The target is a chitin-binding type-3 domain-containing protein from the Terrabacteria group.

Target sequence: MTRGKAKQLRAAIEAASASLDDQTASTVPELYPEWDPSKLYTAGDRVQYGGVLYKCLQAHTAQETWSPTASPSLWAQVLGETPSEWVQPDSTNPYMKGDKVIFNGQIYASVIDNNVWSPSAYPAGWEAVPC

Starting nanobody, numbered sequentially along the chain: EVQLVESGGGLVQAGGSLRLSCAASGFTFRITNATWYRQAPGKEREWVAAINDNGNTKYADSVKGRFTISRDNSKNTVYLQMNSLKPEDTAVYYCNVDIERAYRRYDSYWGQGTQVTVSS

The two are predicted to dock like this:
């Protein structure tokens, strides 16, 4: 592969990666440009910094002291969606089929509607979701 | 530290009855869900019965009509009344409880088990 071809592929990858959802993008920060302390950013731009993906919250010209970790008003970490911990529902807020929870460090999805049970209390009402 | 103590196991003739207890201590809030499991030698652990925070119960088909799960929240204790016992009910019975350890923080705990042996 030539240097010219490698630059063309990088540019194509960066353009295509702009359409990835946050969940997918957060797993592949290396597809995004490194944060540049002299670059103009607009809201929605994504950069990697220290191996972590960030999204620009408001337009600004970067400065050395406005790194993504130092500037929470300008940058937010892009997080994949993770399920919330299981919480004991009452009769008005049961889990519904497809709802996901973390329970004892494992992700489960409800396989029934109106689920007021924990994965340990009624395992047949939940399916373990692979990482 | 949360502790679970199971008791009430033993040897009983077929057709007899036993009452298992699971007493929980070492937490600030409460037990929310409680479950009995059993494991016979050489077999996978089997879900037996559960009682939720609202008092609703569920049973495995193999024990419906013979076993009753109940709870006494004032004692933080869960019971399994086992009637019309059969040799195939022979197993180590384990209590599993979901406990609210802190406001809206829940964890699950296992007891060490109590042996039930049903002779023919």

All structures and outcomes here are computed predictions, not laboratory measurements.

## Trial 1: Positions 106 and 108

Two CDR3 residues change, Tyr106 to Gln and Ser108 to Thr. The tyrosine lies against target Trp86, Val87 and Gln88, while the serine contacts target Phe103 and hydrogen-bonds to Ser120. Predicted affinity is essentially unchanged, and neither mutation is kept. Gln106 retains only Trp86, and Thr108 bonds to target Asn104 instead, suggesting that the lost contacts are replaceable.

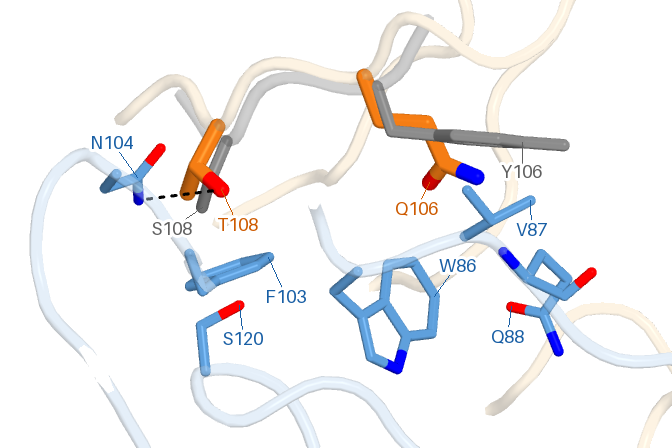
Tyr106 to Gln and Ser108 to Thr near target Trp86 and Asn104, with old side chains gray, new ones orange and target residues blue. Each close-up shows one of several predicted models, with close polar atoms joined by dashes; the text follows the consensus of the predictions, so the two can differ.

## Trial 2: Positions 35 and 98

The mutations are Thr35 to Trp in CDR1 and Asp98 to Glu in CDR3. Thr35 touches target Ala121; Asp98 contacts target Phe103 and hydrogen-bonds to Ser118 and Ser120. Computed binding goes down. No reliable pose emerges, perhaps because one or both larger side chains crowd the interface.

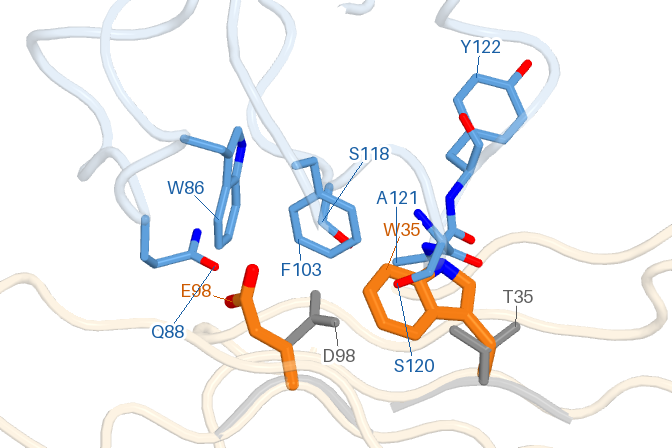
Thr35 to Trp and Asp98 to Glu, overlaid on the earlier pose near target Ser118, Ser120 and Ala121.

## Trial 3: Positions 33 and 98

This trial combines Asn33 to Ser with Asp98 to Lys. Asn33, in CDR1, hydrogen-bonds to target Gln88 and touches Ala121, while Asp98 engages both target serines. The pair is predicted to impair binding. The pose is uncertain, but lysine cannot accept hydrogen bonds as aspartate does, and serine may fall short of Gln88.

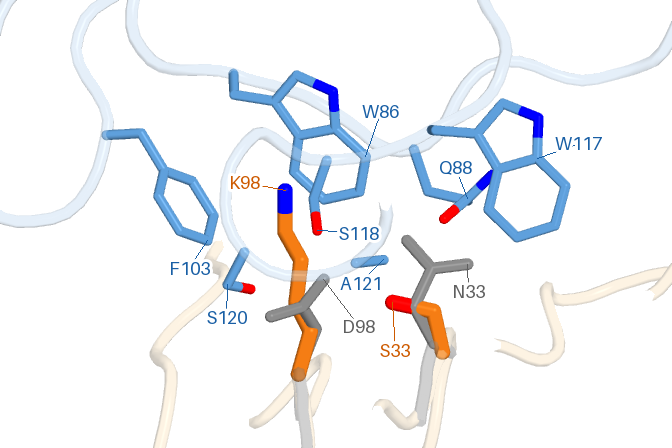
Asn33 to Ser and Asp98 to Lys, overlaid on the earlier pose near target Gln88, Ser118 and Ser120.

## Trial 4: Position 33

Asn33 to Tyr alone replaces the amide that bonds to target Gln88. Predicted affinity decreases. With no dependable pose, one inference is that the ring fits poorly where a small polar group sat.

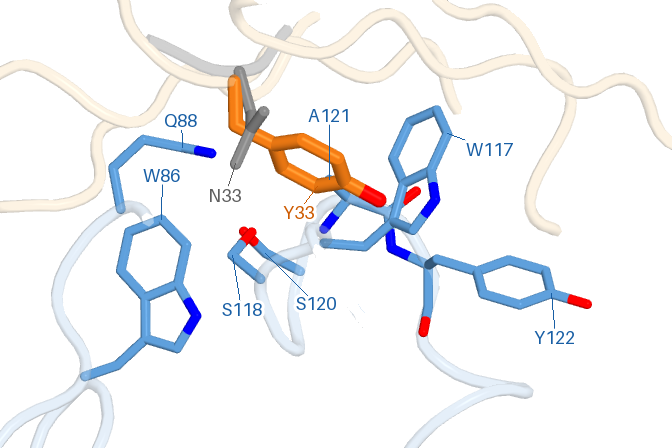
Asn33 to Tyr, overlaid on the earlier pose near target Gln88 and Ala121.

## Trial 5: Position 106

Tyr106 to Val shrinks the side chain resting on target Trp86, Val87 and Gln88. Computed binding goes up, making this the best design so far.

Val106 keeps only Trp86, but binder Arg101 gains a salt bridge to target Glu85. Binder Thr32 and the Arg104 backbone gain hydrogen bonds to target Gln88, while Asn33 and Asp98 lose some packing. A compact hydrophobic residue may let CDR3 settle more favorably.

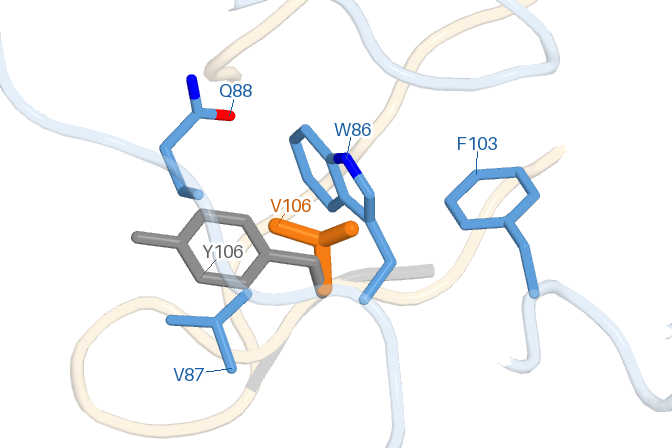
Tyr106 to Val beside target Trp86, Val87 and Gln88.

## Trial 6: Positions 33 and 108

Asn33 to Asp alters a hydrogen-bond partner of target Gln88, and Ser108 to Gly removes a side chain touching target Phe103. Together they are predicted to diminish binding. Asp33 contacts target Ala121 and bonds to the Ser118 backbone instead of Gln88, while Gly108 only grazes target Asn104. Either lost contact could be responsible.

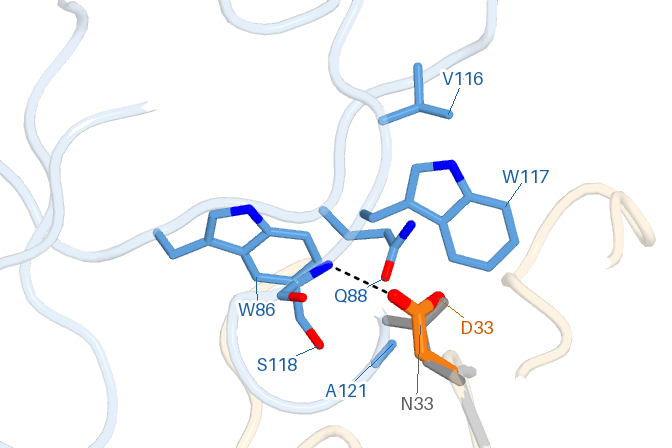
Asn33 to Asp near target Gln88, Ser118 and Ala121.

## Trial 7: Position 57

Thr57 to Arg changes a CDR2 residue that just brushes target Trp117. Computed binding holds steady, and the mutation is set aside. Arginine makes equally marginal contact, which probably explains the indifference.

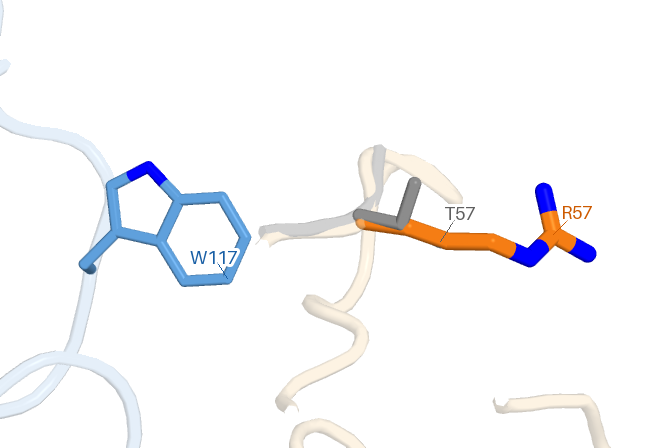
Thr57 to Arg near target Trp117.

## Trial 8: Positions 96 and 98

Asn96 to Arg and Asp98 to Gln replace two CDR3 residues that hydrogen-bond to target Ser120, with Asp98 also reaching Ser118. Predicted affinity decreases sharply. No trustworthy pose is found; longer side chains may be unable to reproduce this close polar network.

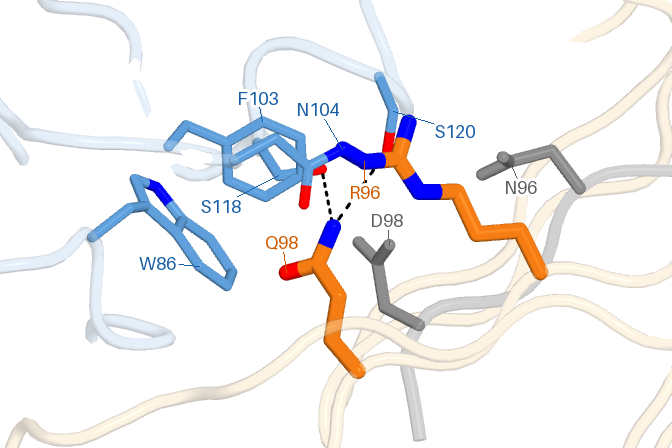
Asn96 to Arg and Asp98 to Gln near target Ser118 and Ser120.

## Trial 9: Positions 32 and 57

Thr32 to Tyr accompanies Thr57 to Arg. Thr32, in CDR1, hydrogen-bonds to target Gln88, and Thr57 skims target Trp117. The combination is predicted to improve binding, and both mutations join Val106 in the best design so far.

Tyr32 rests against Gln88, while Arg57 remains peripheral. Since Arg57 alone was neutral, the tyrosine is the likelier cause, perhaps through its broad ring surface. The contacts explain this only partly, since binder Thr35, Asp53 and Arg104 each lose an interaction.

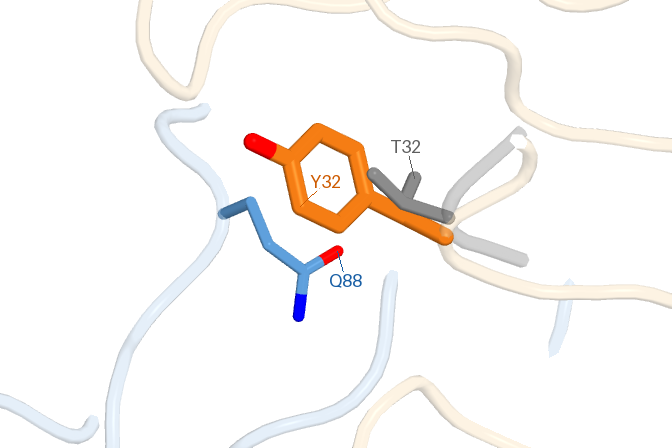
Thr32 to Tyr beside target Gln88.

## Trial 10: Positions 32 and 33

Tyr32 to Ile and Asn33 to Arg change neighbors that meet target Gln88, through packing and a hydrogen bond respectively. Computed binding goes down steeply. The pose is unresolved, and either losing the ring or adding a long, charged side chain could be the cause.

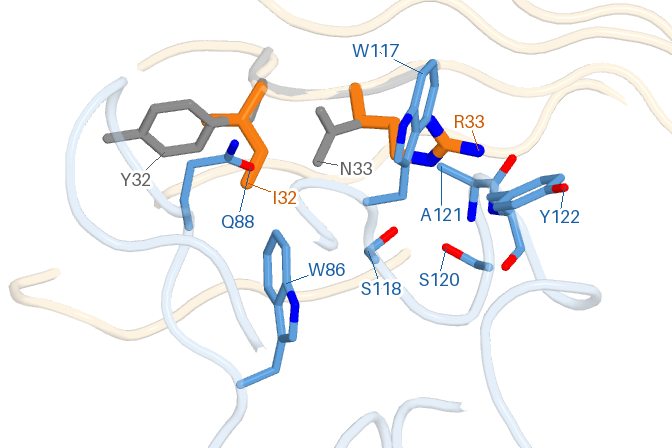
Tyr32 to Ile and Asn33 to Arg, overlaid on the earlier pose near target Gln88.

## Trial 11: Positions 33 and 106

Asn33 to Gly removes the amide bonded to target Gln88, and Val106 to Asp changes the residue against target Trp86. Predicted affinity decreases greatly. No credible pose remains. Glycine has no side chain to make the bond, and burying a carboxylate against tryptophan is probably costly.

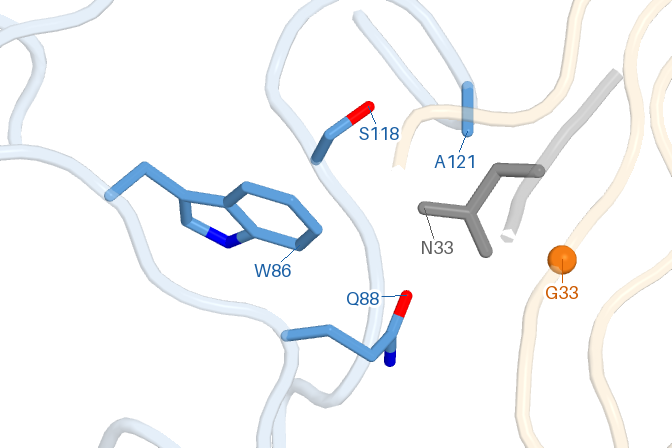
Asn33 to Gly near target Trp86 and Gln88.

## Trial 12: Position 101

Arg101 to Tyr replaces a CDR3 residue that forms a salt bridge with target Glu85. This single mutation is predicted to impair binding severely. The variant cannot be placed with confidence, consistent with the charge pair helping to anchor the loop.

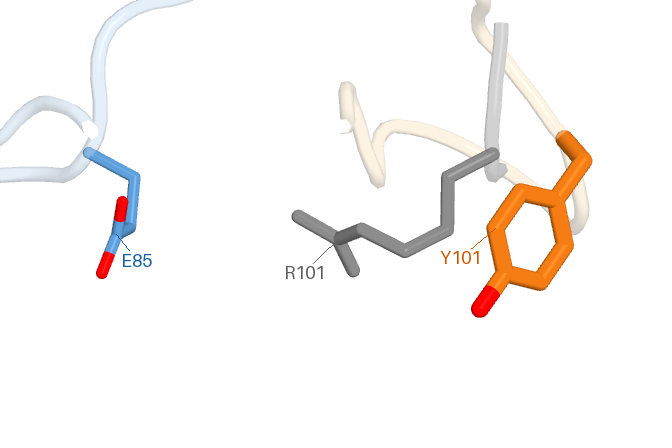
Arg101 to Tyr near target Glu85.

## Trial 13: Position 99

Ile99 to Val shortens a CDR3 residue with no persistent target contact. Predicted affinity stays about level, and Ile99 is retained. Valine also makes no lasting contact, so the missing methyl group likely matters little.

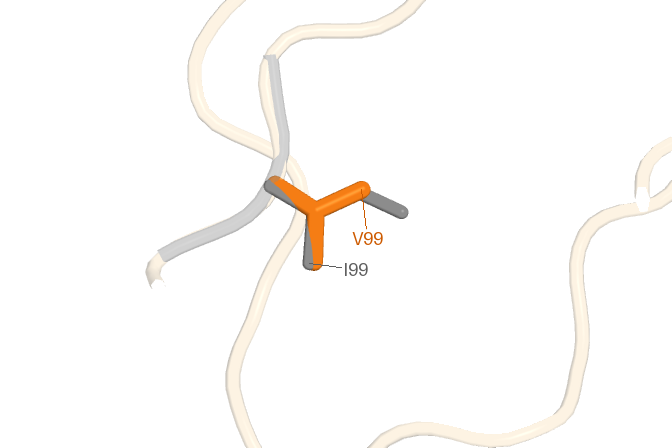
Ile99 to Val, with no target residue close enough to draw.

## Trial 14: Positions 54 and 105

The mutations are Asn54 to Gly in CDR2 and Arg105 to Leu in CDR3. Asn54 has no consistent target contact, whereas Arg105 forms a salt bridge with target Glu85. The pair is predicted to boost binding, and both enter the best design so far.

Gly54 still makes no stable contact, Leu105 lightly touches target Glu85, Trp86 and Val87, and binder Val106 gains contact with target Phe103. With Arg101 still pairing with Glu85, a second arginine may be dispensable, though neither mutation can be credited separately.

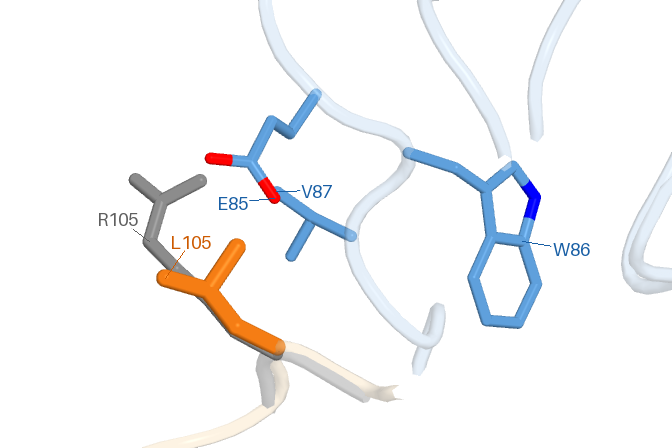
Arg105 to Leu near target Glu85, Trp86 and Val87.

## Trial 15: Positions 32 and 33

Tyr32 to Ser and Asn33 to Gln replace the ring and amide that contact target Gln88. Computed binding goes down.

Both new residues nevertheless hydrogen-bond to Gln88. Gln33 also bonds to the backbone of target Val116 and Ser118 and contacts Trp86, Trp117 and Ala121. These gains do not explain the result, but losing the Tyr32 ring or binder Val106's contact with target Phe103 might.

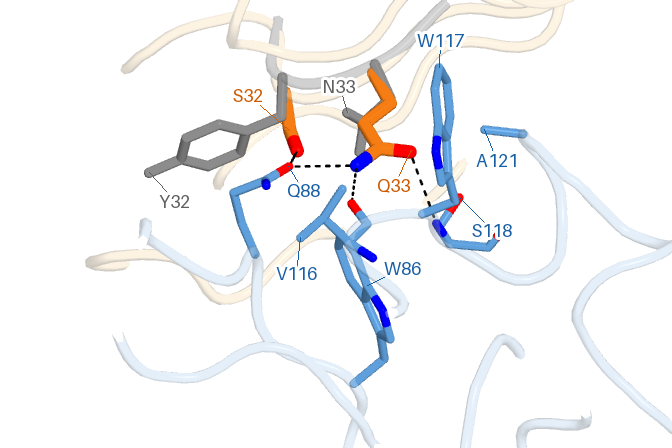
Tyr32 to Ser and Asn33 to Gln near target Gln88, Val116 and Ser118.

## Trial 16: Positions 58 and 101

Lys58 to Trp changes a CDR2 residue lying against target Trp117 and Tyr122, and Arg101 to Asn changes the partner of target Glu85. Predicted affinity decreases drastically. No convincing pose results. Losing the charge at 101 could suffice, as trial 12 suggests, so the effect of Trp58 is unknown.

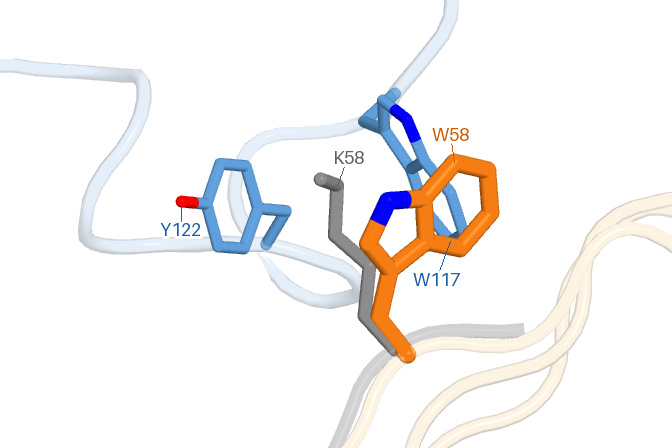
Lys58 to Trp, overlaid on the earlier pose near target Trp117 and Tyr122.

## The resulting design

The best design overall comes from trial 14 and carries Thr32 to Tyr, Asn54 to Gly, Thr57 to Arg, Arg105 to Leu and Tyr106 to Val. Its predicted binding is far better than the starting nanobody's, with moderate confidence in the interface.

Final sequence: EVQLVESGGGLVQAGGSLRLSCAASGFTFRIYNATWYRQAPGKEREWVAAINDGGNRKYADSVKGRFTISRDNSKNTVYLQMNSLKPEDTAVYYCNVDIERAYRLVDSYWGQGTQVTVSS

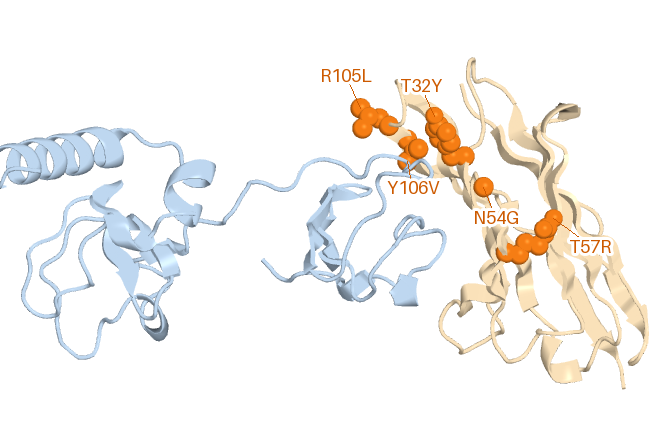
The whole final complex, with the target pale blue, the binder pale orange and side chains that differ from the start as orange spheres.

## What the predictions favor

Along the target loop from Glu85 to Pro89, the predictions favor binder Arg101 opposite Glu85, a compact hydrophobic residue at 106 against Trp86, and Tyr32 and Asn33 at Gln88. Binder Arg104 adds hydrogen bonds to the loop's backbone.

Target Ser118 and Ser120 appear to suit the short polar side chains of binder Asn96 and Asp98, although these were only changed in paired mutations. Binder Thr35, Ala50, Asn52, Asn56 and Lys58, with framework Tyr37 and Trp47, cover the target loop from Trp117 to Pro123; most are untested. Binder positions 57 and 99 tolerate the substitutions tried.

The predictions argue against removing the positive charge at 101 or replacing Asn33, since every such variant fares worse. On evidence from paired mutations only, they also discourage larger residues at 35, 96 and 98, and an acidic residue at 106.